# Designing an antibody against an ArsR-type helix-turn-helix protein

The target was a bacterial protein with an ArsR-type helix-turn-helix domain, a fold common in transcriptional regulators. Its site combined a helical face with adjoining strands and loops. The binder was an antibody Fv, with residues numbered sequentially along each chain rather than by an antibody scheme.

Target sequence: MPLRQRVVEDVARLFGVLAHPTRLRILTLLHAGEQDVSSLRDALGVPAANVSQHLALLRSRHVVTMRRQGTRIFYALRDPRVADVINRSLDILDDDVSQGRALHKAIELLRLRT

Starting antibody: VH: QVQLQESGPGLVKPSETLSLTCTVSGGSVSNLLYYWGWIRQPPGKGLEWIGSINYLGFTFYNPSLKSRVTISVDTSKNQFSLKMNSMTAADTAVYYCARLSNYFRLSSPFSSSLSLDYWGQGTLVTVSS VL: QSALTQPPSVSGAPGQRVAISCTGSSANIGAGIYVHWYQQLPRTAPKLLIYGNSNRPSGVPDRFSGSQSGTSASLVITGLQPEDEADYFCQSRVRGVVRLVFGTGTKVTVL

In silico complex, binder last:
């Protein structure tokens, strides 16, 4: 497989890992730094099994890394720049909302010409 | 440049609720790379972290204050707020809002810490009858 | 772990070197937990002075330097100036949770 083709497929797999609301919330939360599993569950407010399944997927895809210290299990972003990718997506969505508001306002002004 | 400004009452009666707002300008609270925090400093004393929030509403509180503190964010006004119930004379302090930024190294994914890179000017809150 | 320990005060003459210690534990300094430092001039808000143990934000003179070893950190001011008279606070986090911890603070007096 050509190196260029493999790189594009790897980027696509990364976006597939990001394509879930719970995983996005986990990644955003871990941008504050490493956290043990109980701190993550408390902050997310969702069932423990659901969190564990998403963490296992994120770890298997090398987006997060896990370490054990005694009885505590810690998670961290393998590369904190994944939060930049999510943040840039919010910039795109914010621009779309702003454009939608502008169009909506223009429609309302046309209706008020009566 | 990012600027933060606290607003709210300077005087609160004992047992009542403090309500403060931090207005952000020159930047946006709608940014996943930052947390937005509240810190207080009793007169002549040190700094105490109260809690922090990100724009998605994830909150972290100082365990000693958690039972009476709520932090919220209003993205439409570019603001975040502090409510602290059951105020006493011991809560008299200068209250600061601040932006928290993560410092990390790529070679060590477990190596990171939040710093407070921009601070508001602070507002004195006195608890007195 | 409500606070990191700092000396209450240090002093020096203009041009001299002063050092401020920040003492913690394995739960809040070292092994991937970074120390940040703040300068608080009289009657002003704190200002970030050093981040990530040793990095200076833009505008902070190079006479300010930081280091970390073991469970302690140090802020050093060389070529002490009258405008350096201020309170200095270290800050870190608790391992494994999002919880900030400040040092007890050190007043630097310029003689």
């Amino acid at each position: 497989m050509p190196l260029r083709q493999r790189v594009v497929e790897d980027v696509a797999r990364l976006f597939g890992v990001l394509a879930h609301p719970t995983r996005l919330r986990i990644l955003t939360l871990l941008h504050a730094g490493e956290q043990d599993v109980s701190s993550l569950r408390d902050a997310l407010g969702v069932p423990a099994a659901n969190v564990s399944q998403h963490l296992a997927l994120l770890r298997s895809r090398h987006v997060v890394t896990m370490r054990r210290q005694g009885t505590r299990i810690f998670y961290a972003l393998r590369d904190p720049r994944v939060a930049d990718v999510i943040n840039r997506s919010l910039d795109i969505l914010d621009d779309d909302v702003s454009q939608g508001r502008a169009l909506h306002k223009a429609i309302e002004l046309l209706r008020l010409r009566t | 440049q990012v600027q933060l400004q606290e607003s709210g009452p300077g005087l609160v009666k004992p047992s009542e609720t403090l309500s403060l707002t931090c207005t952000v300008s020159g930047g946006s609270v709608s940014n996943l790379l930052y947390y937005w925090g509240w810190i207080r400093q009793p007169p002549g004393k040190g700094l105490e972290w109260i809690g922090s929030i990100n724009y998605l509403g994830f909150t972290f509180y100082n365990p000693s204050l958690k039972s009476r503190v709520t932090i919220s964010v209003d993205t439409s006004k570019n603001q975040f707020s502090l409510k602290m119930n059951s105020m006493t004379a011991a809560d008299t302090a200068v209250y600061y809002c601040a932006r928290l930024s993560n410092y990390f190294r790529l070679s060590s994914p477990f190596s990171s810490s939040l710093s407070l890179d921009y601070w508001g000017q602070g507002t004195l809150v006195t608890v007195s009858s | 772990q409500s606070a990191l320990t700092q000396p209450p005060s240090v002093s020096g003459a203009p041009g001299q070197r002063v050092a401020i210690s920040c003492t913690g534990s394995s739960a809040n300094i070292g092994a991937g937990i970074y120390v940040h430092w703040y300068q608080q001039l009289p009657r002003t808000a704190p200002k970030l002075l050093i981040y990530g143990n040793s990095n200076r934000p833009s505008g902070v003179p190079d006479r300010f330097s930081g280091s970390q070893s073991g469970t302690s950190a140090s802020l050093v001011i060389t070529g002490l100036q009258p405008e350096d008279e201020a309170d200095y606070f270290c800050q870190s986090r608790v391992r494994g949770v999002v919880r900030l911890v400040f040092g007890t603070g050190t007043k630097v007096t310029v003689l």

Every structure here was modelled, and every statement about binding is a prediction from the modelled interface, not a measurement.

In the starting model, heavy-chain CDR-H1 and CDR-H2 lay against the target helices bearing Thr28, Leu29, Asn87 and Leu90. CDR-H3 reached the strands around target Thr65 and Phe74, while light-chain CDR-L3 sat near target Glu34, Asp36 and Arg67. Each step made one substitution in the parent, meaning the best design up to that point, and was compared with it.

## The helical face and the neighbouring loop

Step 1 changed heavy-chain Leu56 to Glu, and the computed result was much weaker binding. In the parent, this CDR-H2 leucine packed against target Thr28. The variant could not be placed on the target with confidence, so its contacts were unknown. A plausible inference is that a carboxylate was costly to bury where a nonpolar side chain had fitted. The parent was retained.

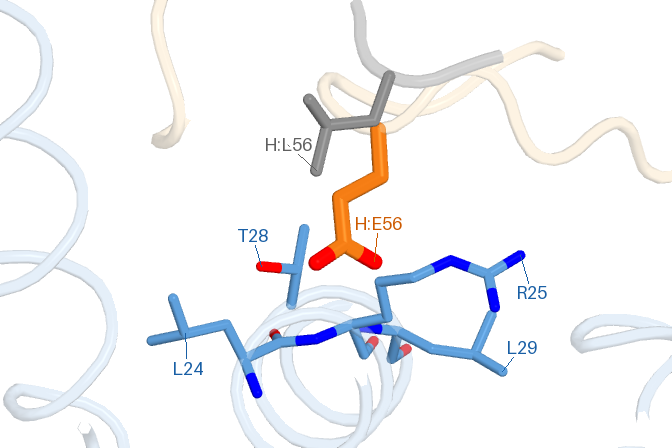
Heavy-chain Leu56 to Glu, laid onto the parent's pose near target Leu24, Arg25, Thr28 and Leu29, with the old side chain gray, the new one orange and target residues blue. Each close-up shows one of several predicted models, with close polar atoms joined by dashes; the text goes by what most predictions agree on, which may be fewer bonds.

In step 2, with light-chain Gly96 changed to Arg, binding was predicted to fall sharply. The CDR-L3 glycine had made a backbone-to-backbone hydrogen bond with target Asp36, and the variant again gave no reliable pose. Glycine allows close approach and backbone angles that other residues find difficult, so a large side chain may have disturbed the loop's fit. The glycine stayed.

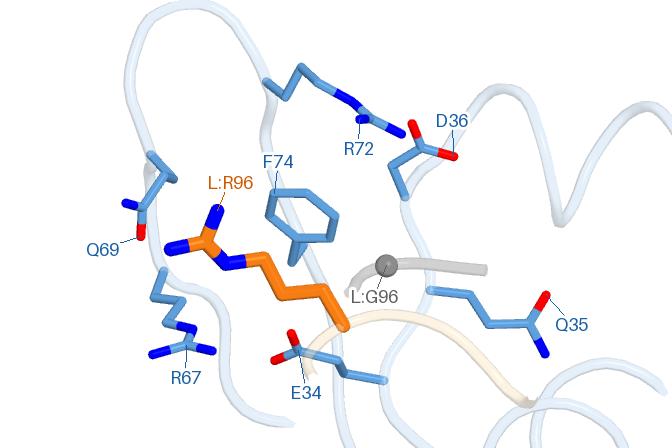
Light-chain Gly96 to Arg, shown with target Glu34, Asp36, Arg67 and Arg72.

Step 3, heavy-chain Tyr35 to Trp, brought a predicted gain in affinity. Both CDR-H1 rings packed on target Ala32, but the surroundings shifted. Heavy-chain Leu114 now also touched Ala32, heavy-chain Leu106 met target Asp79, and light-chain Arg93 packed against target Glu34, while heavy-chain Leu33 lost target His31. The broader indole may have filled the space beside the small alanine more completely and helped to seat nearby loops. This variant became the parent.

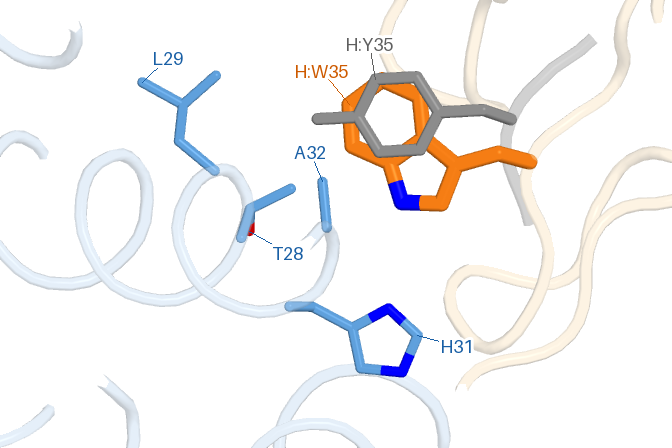
Heavy-chain Tyr35 to Trp, shown with target Thr28, Leu29, His31 and Ala32.

## The strands and the rim of the site

For step 4, light-chain Arg95 to Glu, the calculation gave tighter binding. The arginine had sat close to target Arg67, positive charge against positive charge. Glutamate instead formed salt bridges with target Arg67 and Arg72 and packed on Phe74, although it also lay near the like-charged Glu34.

Nearby, light-chain Arg93 lost its contact with target Gly33 and exchanged a hydrogen bond to the Glu34 backbone for a salt bridge with that residue's side chain. Light-chain Gly96 also gained a backbone hydrogen bond to Glu34. Turning repulsion into attraction was the likeliest source of the improvement, and Glu95 was carried forward.

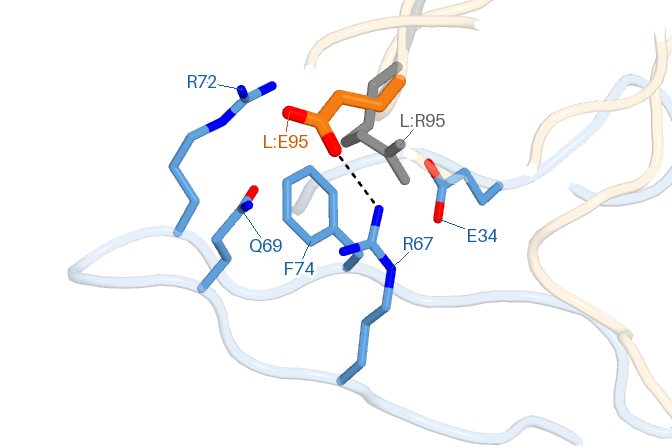
Light-chain Arg95 to Glu, shown with target Glu34, Arg67, Arg72 and Phe74.

When step 5 changed heavy-chain Asn102 to Ser, binding was expected to stay about level. Both residues hydrogen-bonded to the backbone of target His31, which suggested that either small polar side chain could do this job in CDR-H3. A contact between heavy-chain Phe60 and target Ala43 disappeared at no evident cost. The parent kept Asn102.

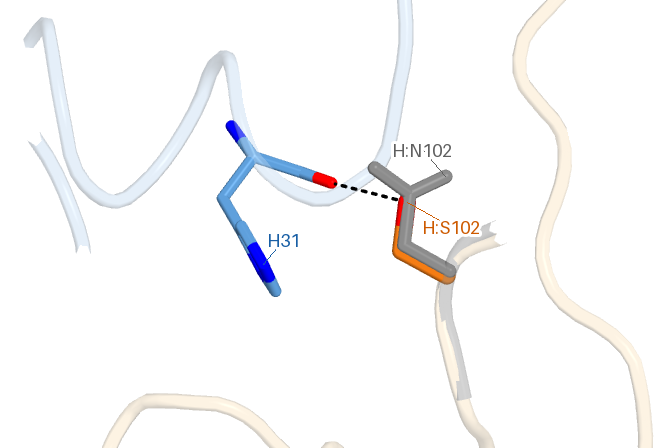
Heavy-chain Asn102 to Ser, shown with target His31.

Step 6, heavy-chain Leu106 to Phe, produced no appreciable change in modelled affinity. Leucine had packed on target Asp79, and the ring reached both Asp79 and Arg81. These charged neighbours probably offered little nonpolar surface to reward a larger hydrophobic group. The substitution was not kept.

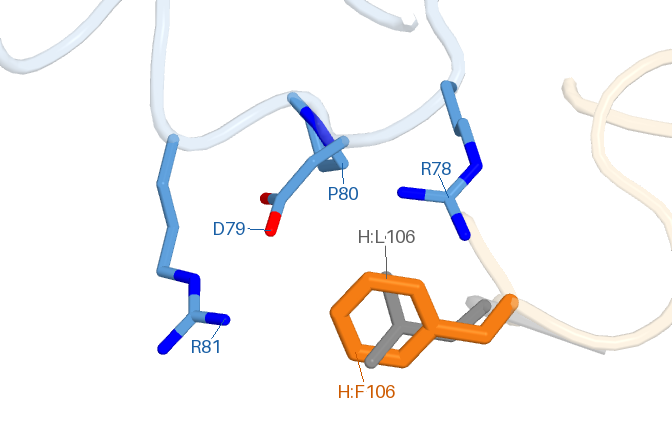
Heavy-chain Leu106 to Phe, shown with target Arg78, Asp79, Pro80 and Arg81.

Step 7 changed heavy-chain Leu106 to Ile, and computed binding was essentially unaltered. The isoleucine only grazed the target from Arg78 to Arg81. Since loosening the Asp79 contact mattered as little as adding bulk had, this position appeared to contribute little. Leucine remained.

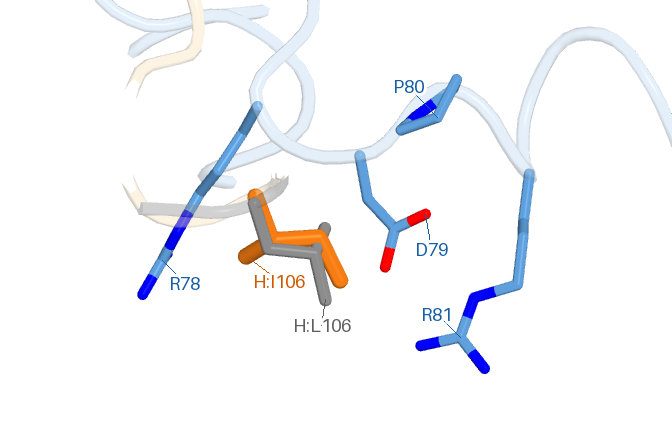
Heavy-chain Leu106 to Ile, shown with the target stretch from Arg78 to Arg81.

## CDR-H2 and the target helices

With heavy-chain Phe58 changed to Leu in step 8, binding was predicted to hold roughly steady. The ring had packed on target Arg25, Leu29 and Thr114, whereas leucine kept only Leu29. Heavy-chain Phe60 also lost target Ala43. The surviving hydrophobic contact may have been the useful one, with the rest peripheral. The parent was unchanged.

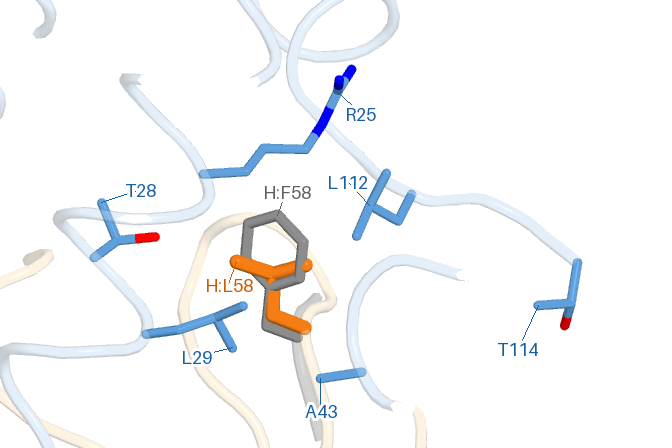
Heavy-chain Phe58 to Leu, shown with target Arg25, Leu29, Ala43 and Thr114.

Step 9, heavy-chain Tyr55 to Arg, registered a gain in predicted affinity. Tyrosine had packed on target Leu90. Arginine preserved that packing and added a salt bridge to target Asp94, while heavy-chain Leu33 regained target His31. Arginine has a nonpolar stem and a charged tip, which probably suited a helix presenting a leucine and an aspartate one turn apart. This design became the parent.

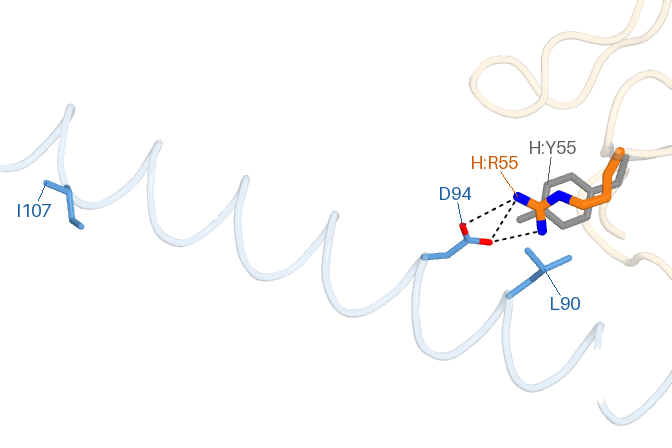
Heavy-chain Tyr55 to Arg, shown with target Leu90, Asp94 and Ile107.

## CDR-H3 and its surroundings

For step 10, heavy-chain Leu106 to Pro, the computed binding was much the same. Proline gave up the packing on target Asp79 and made no persistent target contact. Together with the Phe and Ile variants, this indicated a tolerant position whose side chain added little. Leu106 was retained.

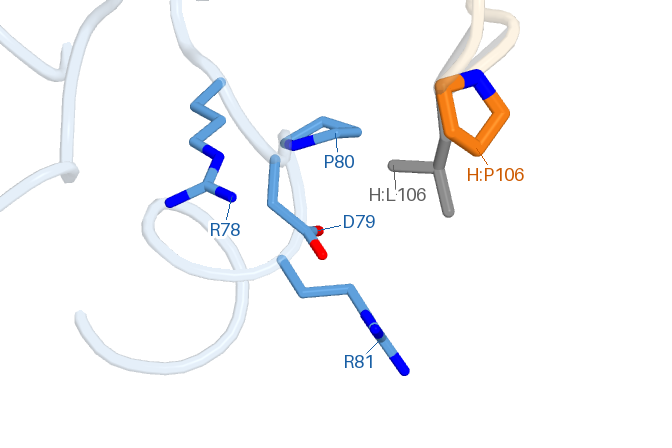
Heavy-chain Leu106 to Pro, shown with target Arg78, Asp79, Pro80 and Arg81.

Once step 11 changed heavy-chain Phe110 to Tyr, binding was expected to remain about flat. Phenylalanine had packed broadly on target Glu34, Thr65 to Arg67, and Phe74 to Ala76. Tyrosine merely brushed Glu34, Arg67 and Ala76, and the salt bridges from light-chain Arg93 to target Glu34 and light-chain Glu95 to target Arg72 disappeared.

Heavy-chain Leu56 gained packing on target Thr28, as did heavy-chain Phe104 on target Arg78. These might have compensated, but the contacts did not clearly explain the level outcome. Phe110 stayed.

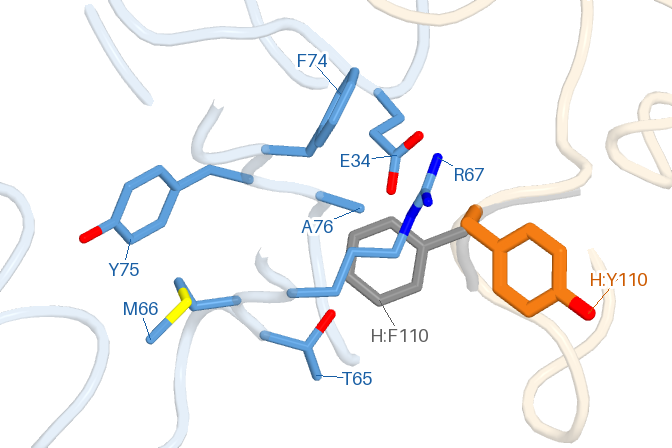
Heavy-chain Phe110 to Tyr, shown with target Glu34, Thr65, Arg67, Phe74 and Ala76.

## CDR-L3 and CDR-H2 on either side of the site

Step 12, light-chain Arg93 to Thr, showed no real change in predicted affinity. Arginine had packed against target Glu34 and formed a salt bridge with it, while threonine made no lasting contact. Heavy-chain Trp35 also lost a contact with target Leu29. A salt bridge can gain little over the hydration it replaces, which may have been the case here. The parent kept Arg93.

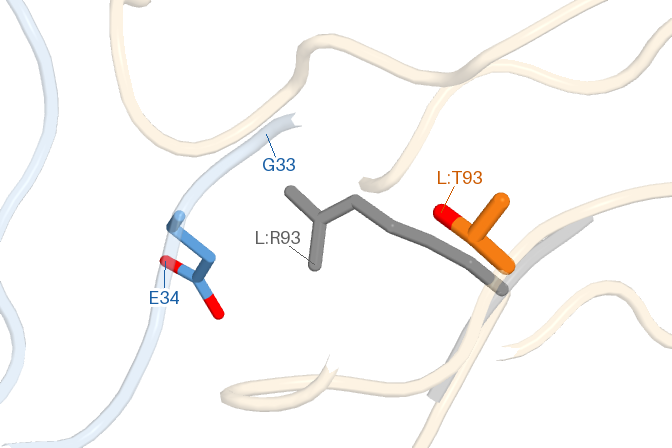
Light-chain Arg93 to Thr, shown with target Gly33 and Glu34.

Step 13 repeated heavy-chain Phe58 to Leu, now in the parent carrying Arg55, and computed binding was about unchanged. The ring had touched target Arg25, Thr28 and Leu29. Leucine kept Arg25 and Leu29, and heavy-chain Leu56 picked up Thr28, while light-chain Glu95 lost its bridge to target Arg72. In both backgrounds, a nonpolar side chain against Leu29 seemed sufficient. The substitution was not adopted.

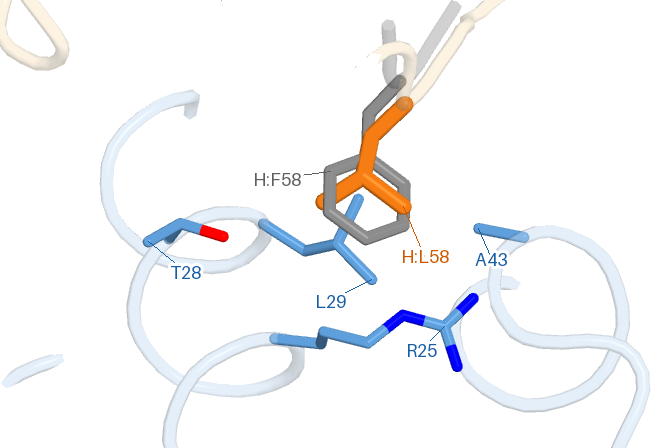
Heavy-chain Phe58 to Leu, shown with target Arg25, Thr28, Leu29 and Ala43.

With light-chain Gly96 changed to His in step 14, binding was predicted to go down. Histidine kept the backbone hydrogen bond to target Glu34, added hydrogen bonds to Glu34 and Gln69, and packed on Phe74. However, the backbone pairing with target Asp36 vanished, and light-chain Glu95 lost both target Arg72 and Phe74. Some extra heavy-chain packing did not make up the difference. As with arginine, a bulky replacement probably disturbed a loop arrangement that glycine allowed, and Gly96 was retained.

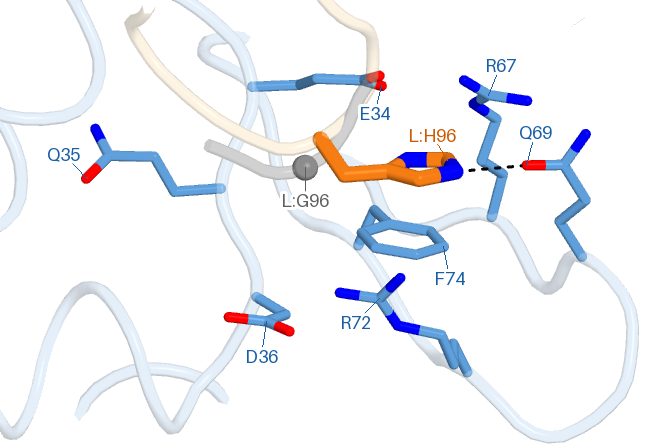
Light-chain Gly96 to His, shown with target Glu34, Asp36, Gln69, Arg72 and Phe74.

## The whole interface

The best design was the one made in step 9, carrying heavy-chain Tyr35 to Trp, heavy-chain Tyr55 to Arg and light-chain Arg95 to Glu. Its interface was modelled with confidence, and it was predicted to bind much more strongly than the starting antibody.

Final antibody: VH: QVQLQESGPGLVKPSETLSLTCTVSGGSVSNLLYWWGWIRQPPGKGLEWIGSINRLGFTFYNPSLKSRVTISVDTSKNQFSLKMNSMTAADTAVYYCARLSNYFRLSSPFSSSLSLDYWGQGTLVTVSS VL: QSALTQPPSVSGAPGQRVAISCTGSSANIGAGIYVHWYQQLPRTAPKLLIYGNSNRPSGVPDRFSGSQSGTSASLVITGLQPEDEADYFCQSRVEGVVRLVFGTGTKVTVL

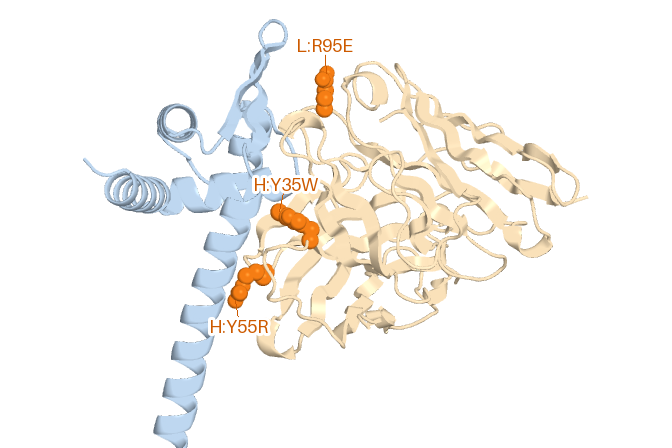
The final complex, with the target pale blue, the binder pale orange and side chains that differ from the start as orange spheres.

The predictions favoured an acidic residue at light-chain 95, facing target Arg67 and Arg72, and a long basic residue at heavy-chain 55, spanning target Leu90 and Asp94. They also favoured a large aromatic at heavy-chain 35, over target Ala32, and glycine at light-chain 96, beside the target Asp36 backbone.

Heavy-chain Asn31, Leu32 and Leu33 lay against the helix bearing target Asn87, but their importance was untested. Heavy-chain 58 accepted Phe or Leu, 102 accepted Asn or Ser, and 110 accepted Phe or Tyr, while heavy-chain 106 and light-chain 93 seemed to contribute little. The predictions argued against glutamate in place of heavy-chain Leu56, bulk at light-chain 96, and a positive charge at light-chain 95.